# Antibody Fv edits against vacuolar ATP synthase subunit F

The target is vacuolar ATP synthase subunit F from Microsporidia.

Target sequence: MDNRTRIGIIGDEETLTGFLIAGVENTHDNPNLIQVASATSEDDLRRAFYSLTSREDLAIVLVCDFAAEKLKDEIDTYKEIVPAILVIASKNKYT

Starting heavy chain (HC) and light chain (LC), each numbered sequentially: VH: QVQLVQSGAEVKKPGASVKVSCKAFGYTFTNYYAHWVRQAPGQGLEWVGWINFNSGKTNYAQKFQGRVTMTRDTSISTAYMELSRLRSDDTAVYYCARRQKGRKSLAIWGQGTMVTVSS VL: DIQMTQSPSSVSASVGDRVTIACRASESISHYLNWYQQRPGKAPQLLIYALLPLASGVPSRFSGSGSGTDFTLTINSLQPEDFATYYCQQYKSNSYTFGGGTKLEIK

Co-folded model of the target and the binder:
């Protein structure tokens, strides 16, 4: 049985809501969707990154571009094949 | 809300075997690994190995290879660890521990079973 | 096997102090490091997993840091319940290994 059937997401509320509407589940007692904002501390972002990338049940971890910018060192040193890290654009691109 | 309850203390002579049990309560078969960790009096923690509940596959620390056997009975949610050819330096508290689903960290621990090996 | 070395083996501190505990791996383990707390006469409890995240119910005065081979557990503003033995543990390999432990005692 394939143990990697879920995705992880680190992103803003709008991005997470879009995935929830599209049918992605957020596990109640072990959340795989983690809301962050531009004000979220680097420490909290790193904790989110290691929390999701250490899970054995995720195939992919999606990281919004603003969060990925602050996680550059973590992403650059990440060497596992699974879960894969994919940077995605946030919807807040306009001024 | 998972609880691990281990069998009672054992006193053994050198050369004997001991079998420790670890029963899970409030547990589903979705948590697939039972680990065993021991601690000699006044000493640190030492990993003994794990068993996968679904497959029965085992992985033992090199130090215990050939002396330890881990089994399980899925019908009663119980893991077992048997250590053979006991010697005095096997005197320790033996803990069972389980991972949370999707993680390799040992989040759930039994109360420990004291095994004393003395002549 | 990957050896884990903790230092110091014991430390005395007062309530309110800041304490750091070091852990060194014999080879790079990336972020595959857990920390456990063991109070006297009790089973170990998971404190920190995967280097940084806190286990459920663990207060924010605990933090992990480090990378590769050198790791630190920090306890800010010690509380009476924090006097225990602390173990690091690697899980990069299929064979888990623990550090030798650091006993934190009341001064």
């Amino acid at each position: 049985m394939d143990n990697r059937t879920r995705i992880g997401i680190i992103g803003d509320e709008e991005t997470l809501t879009g995935f929830l509407i599209a049918g992605v589940e957020n596990t109640h007692d072990n959340p795989n969707l983690i809301q962050v904002a531009s004000a979220t501390s680097e420490d909290d972002l790193r904790r989110a990154f290691y929390s999701l990338t250490s899970r054995e049940d995720l195939a992919i971890v999606l990281v919004c571009d603003f969060a990925a910018e602050k996680l550059k060192d973590e992403i650059d040193t990440y060497k596992e094949i699974v879960p894969a890290i994919l940077v995605i654009a946030s919807k807040n691109k306009y001024t | 809300q998972v609880q691990l309850v281990q069998s009672g203390a054992e006193v053994k002579k050198p050369g004997a075997s001991v079998k420790v049990s670890c029963k899970a309560f409030g547990y589903t078969f979705t948590n697939y690994y039972a680990h065993w960790v021991r601690q000699a009096p006044g000493q640190g923690l030492e990993w003994v190995g794990w068993i996968n509940f679904n497959s029965g596959k085992t992985n033992y620390a090199q130090k215990f290879q050939g002396r330890v056997t881990m089994t399980r009975d899925t019908s009663i949610s119980t893991a077992y660890m048997e250590l053979s050819r006991l010697r005095s330096d096997d005197t320790a508290v033996y803990y069972c521990a389980r991972r949370q689903k999707g993680r390799k960290s040992l989040a759930i621990w039994g109360q420990g079973t004291m095994v004393t090996v003395s002549s | 096997d990957i050896q884990m070395t903790q230092s110091p083996s014991s430390v005395s501190a007062s309530v309110g102090d800041r304490v750091t505990i070091a852990c060194r791996a014999s080879e790079s383990i990336s972020h595959y490091l857990n920390w456990y707390q063991q109070r006297p006469g009790k089973a170990p409890q998971l404190l920190i997993y995967a280097l940084l995240p806190l286990a459920s119910g663990v207060p924010s005065r605990f933090s992990g840091s480090g990378s590769g081979t050198d790791f630190t557990l920090t306890i800010n503003s010690l509380q009476p319940e924090d006097f225990a033995t602390y173990y690091c543990q690697q899980y990069k390999s299929n064979s888990y290994t623990f550090g030798g432990g650091t006993k934190l005692e009341i001064k």

All structures and binding outcomes here are computed predictions, not measurements.

## Variant 1

LC H31 rests against target Y50, LC Y32 packs against and hydrogen-bonds to target E80, and LC Y91 grazes target S54. HC Y32 has no stable contact. Are HC Y32R and LC H31Y, Y32F and Y91K likely to reinforce the interaction?

Result: Yes, likely reinforced, and this becomes the running best. LC Y31 keeps the packing and adds a hydrogen bond to target T53. LC F32 loses its hydrogen bond but packs against target S54 and E80. The other two positions gain no contacts, so the aromatic pair may explain the improvement, though no edit is isolated.

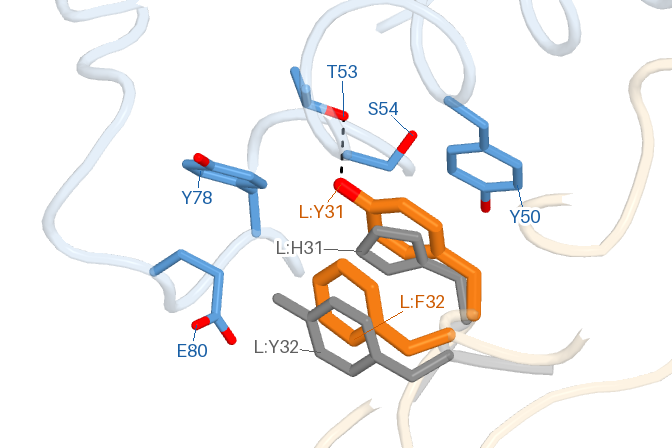
LC H31Y and Y32F (old side chains gray, new orange) beside target Y50, T53, S54, Y78 and E80 (blue). Only one of the repeated predictions is pictured each time, with dashes for its possible hydrogen bonds; the discussion ignores those that don't recur across predictions.

## Variant 2

HC Y33 hydrogen-bonds to target D2, while HC K101 forms a salt bridge with target D29 and a backbone hydrogen bond to N30. LC Y31 and A50 touch target Y50, the former also bonding to target T53. What's the binding verdict on HC Y33L and K101T with LC Y31R and A50W?

Result: Unfavorable: much weaker predicted binding, with no reliable pose. Lost polar bonds or crowding by tryptophan could be responsible.

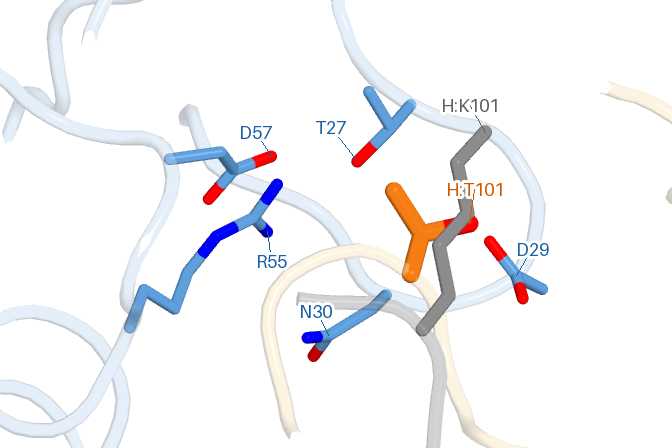
HC K101T with target T27, D29, N30, R55 and D57.

## Variant 3

HC R99 brushes target D2. LC Y31 contacts target Y50 and T53, LC F32 target S54 and E80, and LC P53 target R47 and S51. Is binding lower or higher after HC R99F and LC Y31A, F32G and P53A?

Result: Predicted to be far lower, and the binder cannot be placed confidently. Removing two LC aromatic rings plausibly strips away packing against the target helix.

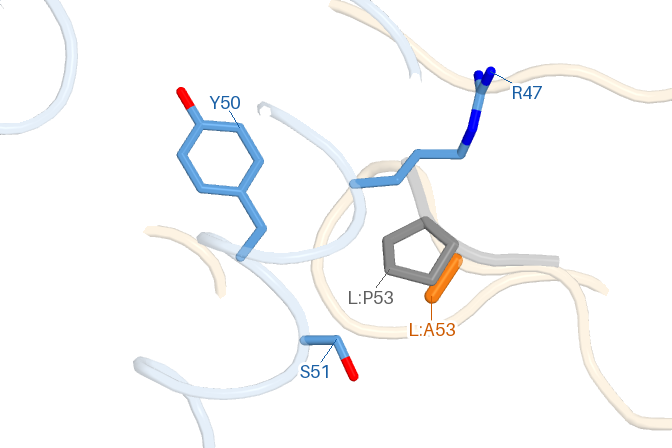
LC P53A, laid onto the earlier pose, with target R47, Y50 and S51.

## Variant 4

HC R103 hydrogen-bonds to target N30, S51 and S54 and lies against the similarly charged target R55. Would HC R103F likely compromise the binder's hold?

Result: Yes, likely compromising it. Phenylalanine packs against target N30 and R55, but its ring cannot replace the hydrogen bonds. That loss appears to outweigh any relief from charge repulsion.

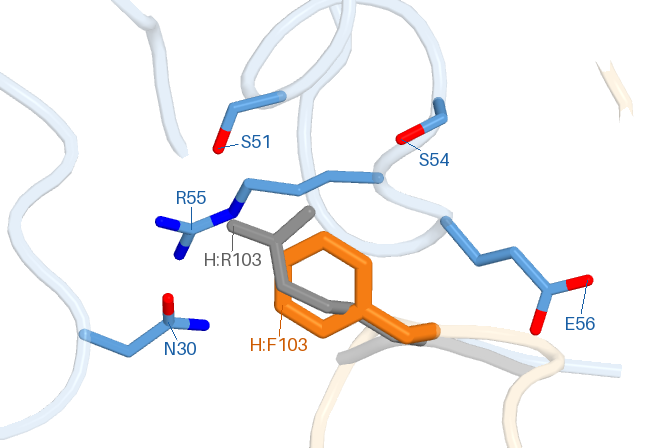
HC R103F with target N30, S51, S54, R55 and E56.

## Variant 5

HC G102 bonds backbone to backbone with target E56, and HC R103 bonds to target N30, S51 and S54. LC Y31 contacts target Y50 and T53, and LC L52 target R46, R47 and Y50. In which direction does binding move with HC G102L and R103F plus LC Y31I and L52I?

Result: Downward: predicted binding deteriorates sharply, and no dependable pose emerges. HC R103F is unfavorable alone, and replacing the flexible glycine may also strain its loop.

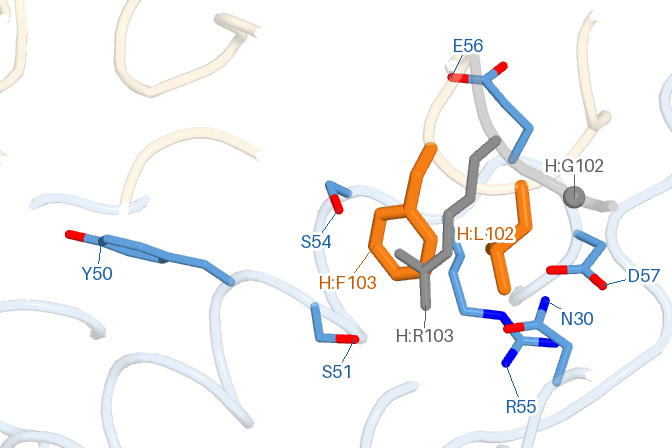
HC R103F and G102L, laid onto the earlier pose, with target N30, Y50, S51, S54, R55, E56 and D57.

## Variant 6

HC K101 pairs with target D29 and bonds to N30, while HC K104 lies against target E56. LC L52 covers target R46, R47 and Y50, and LC P53 target R47 and S51. Are HC K101Q and K104S with LC L52I and P53V likely to reinforce the interaction?

Result: Yes, likely reinforced, and all four edits enter the running best. LC I52 and V53 preserve the packing. HC Q101 keeps the backbone bond without the salt bridge, and HC S104 only grazes target E56. Packing against target S51 passes from LC Y49, which also loses its hydrogen bond, to HC R103. LC K91 gains a salt bridge with target E56, perhaps because serine leaves room, though individual contributions are unresolved.

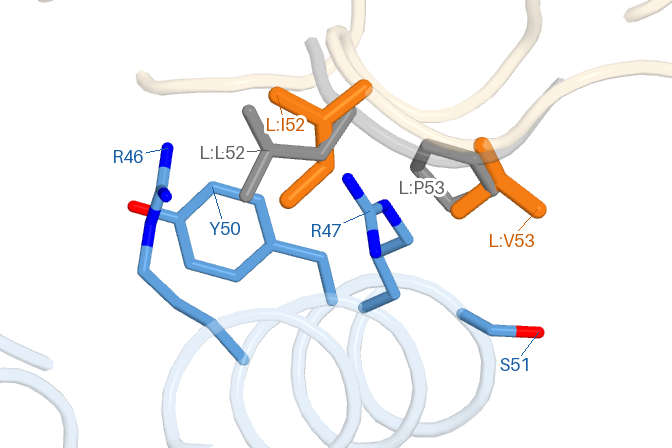
LC L52I and P53V with target R46, R47, Y50 and S51.

## Variant 7

HC R99 now forms a salt bridge with target D2. What's the binding verdict on HC R99E?

Result: Unfavorable: much weaker predicted binding. The pose shifts and HC E99 pairs with target K79. Bonds vanish between HC Y33 and target M1, HC R103 and target S51, and LC K91 and target E56. A negative charge probably sits poorly near the target's acidic D2 and E56.

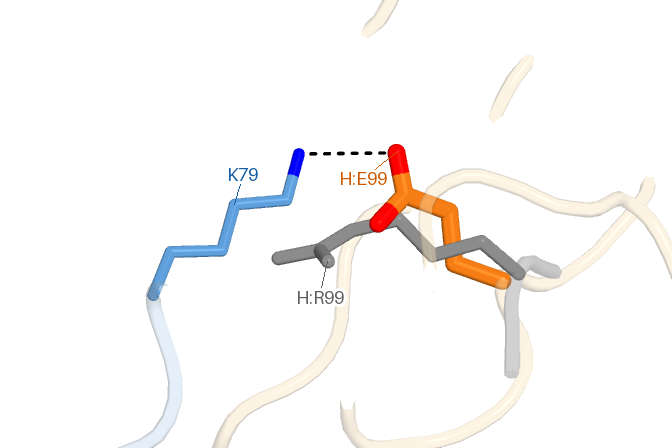
HC R99E with target K79, the old binder laid onto the new pose.

## Variant 8

HC R103 hydrogen-bonds to target N30, S51 and S54 and packs against S51 and R55. Is binding lower or higher after HC R103P?

Result: Lower, by prediction. Proline makes no lasting contact, and HC Y33 trades its bond to target M1 for one to D2. New bonds from HC Q100 to target D29 and LC K91 to target S54 apparently cannot make up for arginine's reach and hydrogen bonding.

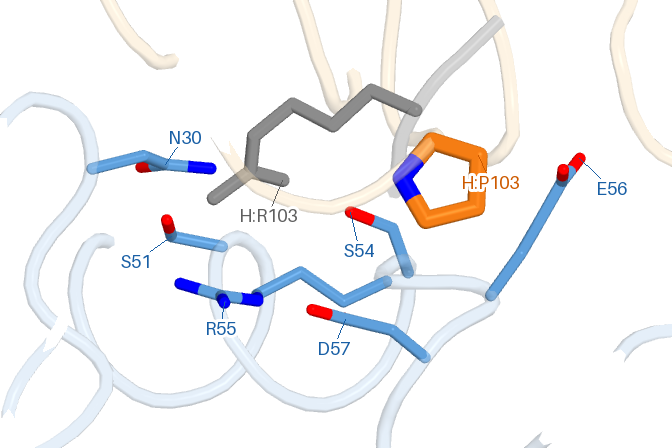
HC R103P with target N30, S51, S54, R55, E56 and D57.

## Variant 9

HC F29 has no stable target contact. Would HC F29E likely compromise the binder's hold?

Result: Unlikely; the hold would probably tighten, and this becomes the running best. HC E29 sits near the similarly charged target D29, which does not explain the gain. Elsewhere, HC Y33 bonds to target D2, HC R99 pairs with target E56 and HC Q101 packs against target T27, while HC R103 releases target S51. The benefit may be indirect, through loop rearrangement.

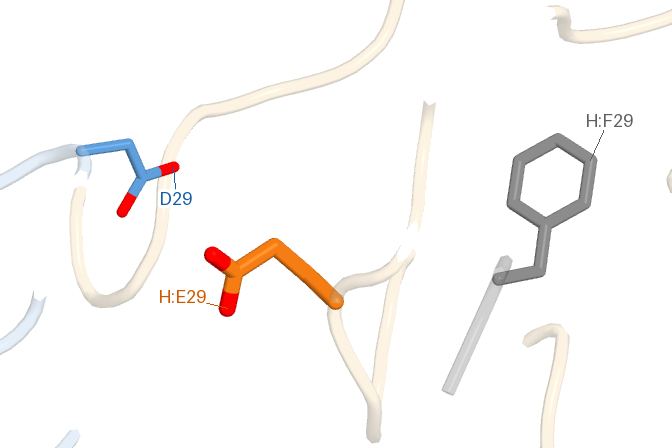
HC F29E with target D29, the old binder laid onto the new pose.

## Variant 10

HC Y33 bonds to target M1 and D2, and HC R99 pairs with target E56. LC F32 covers target S54 and E80, and LC I52 target R46, R47 and Y50. Which way does binding move with HC Y33F and R99D plus LC F32R and I52L?

Result: Downward: modelled binding deteriorates greatly. HC F33 loses both hydrogen bonds, HC D99 faces the like charge of target E56, LC R32 makes only glancing contacts, and LC L52 misses target R46. Repulsion and lost contacts probably outweigh gains elsewhere.

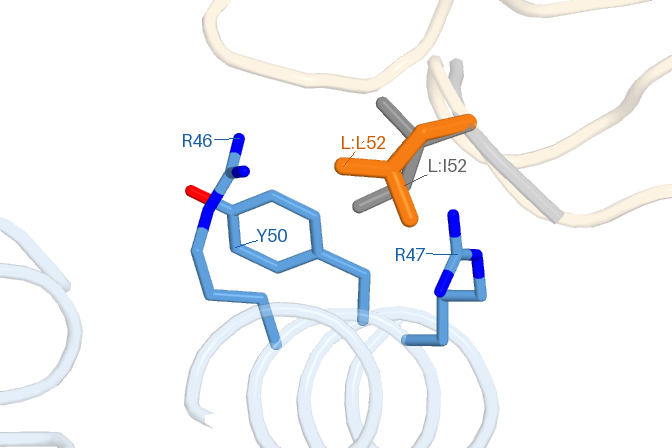
LC I52L with target R46, R47 and Y50.

## Variant 11

HC R99 pairs with target E56, and HC R103 bonds to target N30. LC Y31 contacts target Y50 and T53, while LC K92 brushes target E80. Are HC R99L and R103N with LC Y31A and K92E likely to reinforce the interaction?

Result: No, likely undermined severely. HC L99 and LC E92 have no stable contacts, HC N103 skims target N30 and S54, and LC A31 scarcely reaches target Y50. The shorter side chains seem to surrender too much, despite a new salt bridge between HC R32 and target D2.

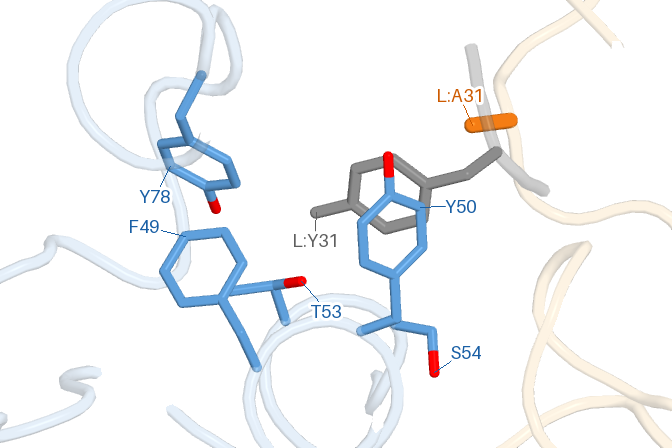
LC Y31A with target F49, Y50, T53, S54 and Y78.

## Variant 12

HC E29 lies near target D29, and HC R99 pairs with target E56. LC F32 meets target S54 and E80, and LC I52 target R46, R47 and Y50. What's the binding verdict on HC E29T and R99Y with LC F32L and I52L?

Result: Unfavorable: far weaker computed binding. The pose is too uncertain to assign contacts, but losing the salt bridge and the LC aromatic ring may contribute.

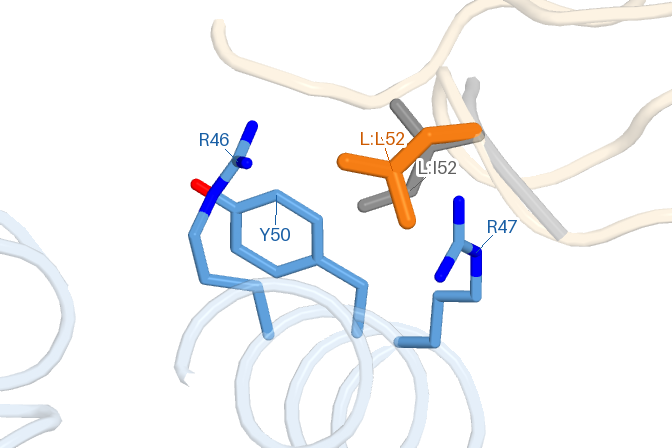
LC I52L with target R46, R47 and Y50.

## Variant 13

HC R99 pairs with target E56, which HC S104 grazes. LC Y31 contacts target Y50 and T53, and LC Y49 brushes target S51. Is binding lower or higher after HC R99Y and S104F with LC Y31F and Y49F?

Result: Expected to be much lower, with no trustworthy pose. Possible causes include losing the charge at HC 99 and the hydroxyl at LC 31.

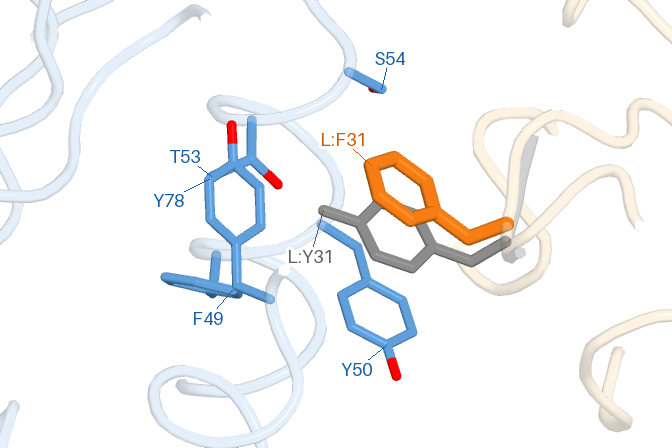
LC Y31F, laid onto the earlier pose, with target F49, Y50, T53, S54 and Y78.

## Variant 14

HC Y33 bonds to target M1 and D2, and HC W50 skims target M1. LC Y31 and A50 touch target Y50, the former also bonding to target T53. Would HC Y33W and W50I with LC Y31L and A50T likely compromise the hold?

Result: Yes, likely compromising it badly. No convincing pose forms, perhaps because two hydrogen-bonding tyrosines disappear together.

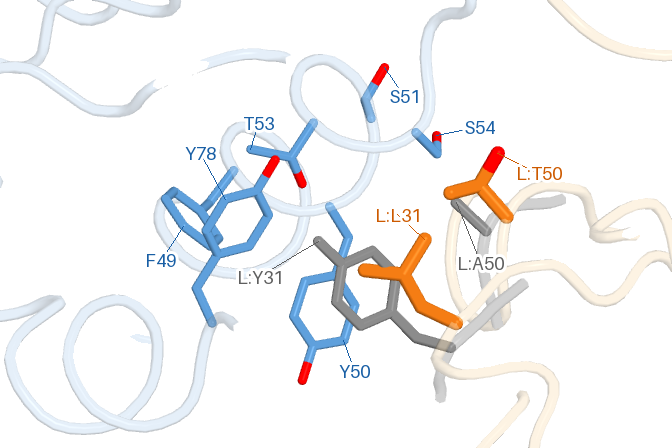
LC Y31L and A50T, laid onto the earlier pose, with target F49, Y50, S51, T53, S54 and Y78.

## Variant 15

HC T28 makes no lasting target contact. In which direction, if any, does HC T28S move binding?

Result: No directional change is predicted, so the running best stays. Serine also lacks stable contacts, consistent with a mild edit outside the interface.

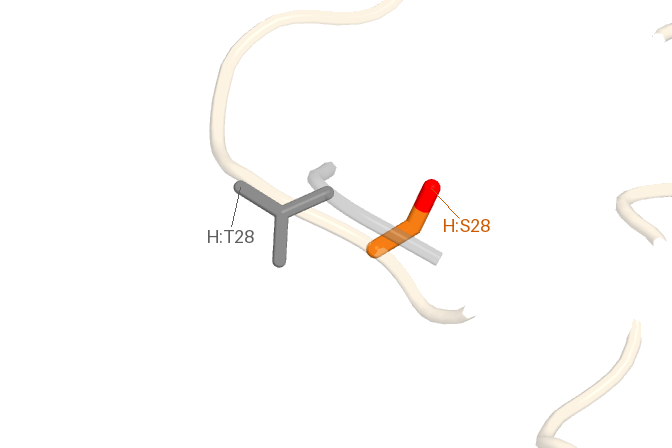
HC T28S, with no target residue close enough to draw.

## The final design

Variant 9 is the overall best, with a confidently modelled interface and far better predicted binding than the start. It carries HC F29E, Y32R, K101Q and K104S, and LC H31Y, Y32F, L52I, P53V and Y91K.

Final sequence: VH: QVQLVQSGAEVKKPGASVKVSCKAFGYTETNRYAHWVRQAPGQGLEWVGWINFNSGKTNYAQKFQGRVTMTRDTSISTAYMELSRLRSDDTAVYYCARRQQGRSSLAIWGQGTMVTVSS VL: DIQMTQSPSSVSASVGDRVTIACRASESISYFLNWYQQRPGKAPQLLIYALIVLASGVPSRFSGSGSGTDFTLTINSLQPEDFATYYCQQKKSNSYTFGGGTKLEIK

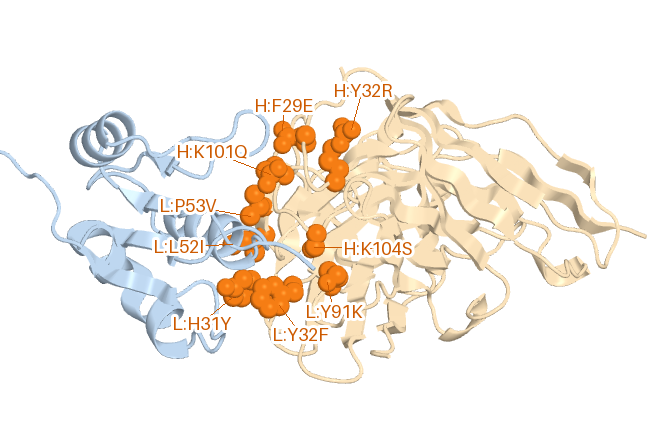
The final complex, with the target pale blue, the binder pale orange and side chains that differ from the start as orange spheres.

## What this target wants

Along the target helix, the predictions favor aromatic and compact hydrophobic side chains. LC Y31 engages target Y50 and T53, LC F32 covers target S54 and nearby E80, and LC A50, I52 and V53 together meet target R46, R47 and Y50.

At the target's acidic loops, they favor positive charges and hydrogen bonds. HC R99 and LC K91 pair with target E56, whose backbone bonds to HC G102. HC Y33 bonds to target M1 and D2, HC Q101 to target D29, N30 and D57, and HC R103 to target N30. Glutamate is favored over phenylalanine at HC 29, probably indirectly.

Single edits argue against a negative charge at HC 99 and against phenylalanine or proline at HC 103. Replacing HC Y33, LC Y31 or LC F32 also looks risky, although that evidence comes only from combined edits.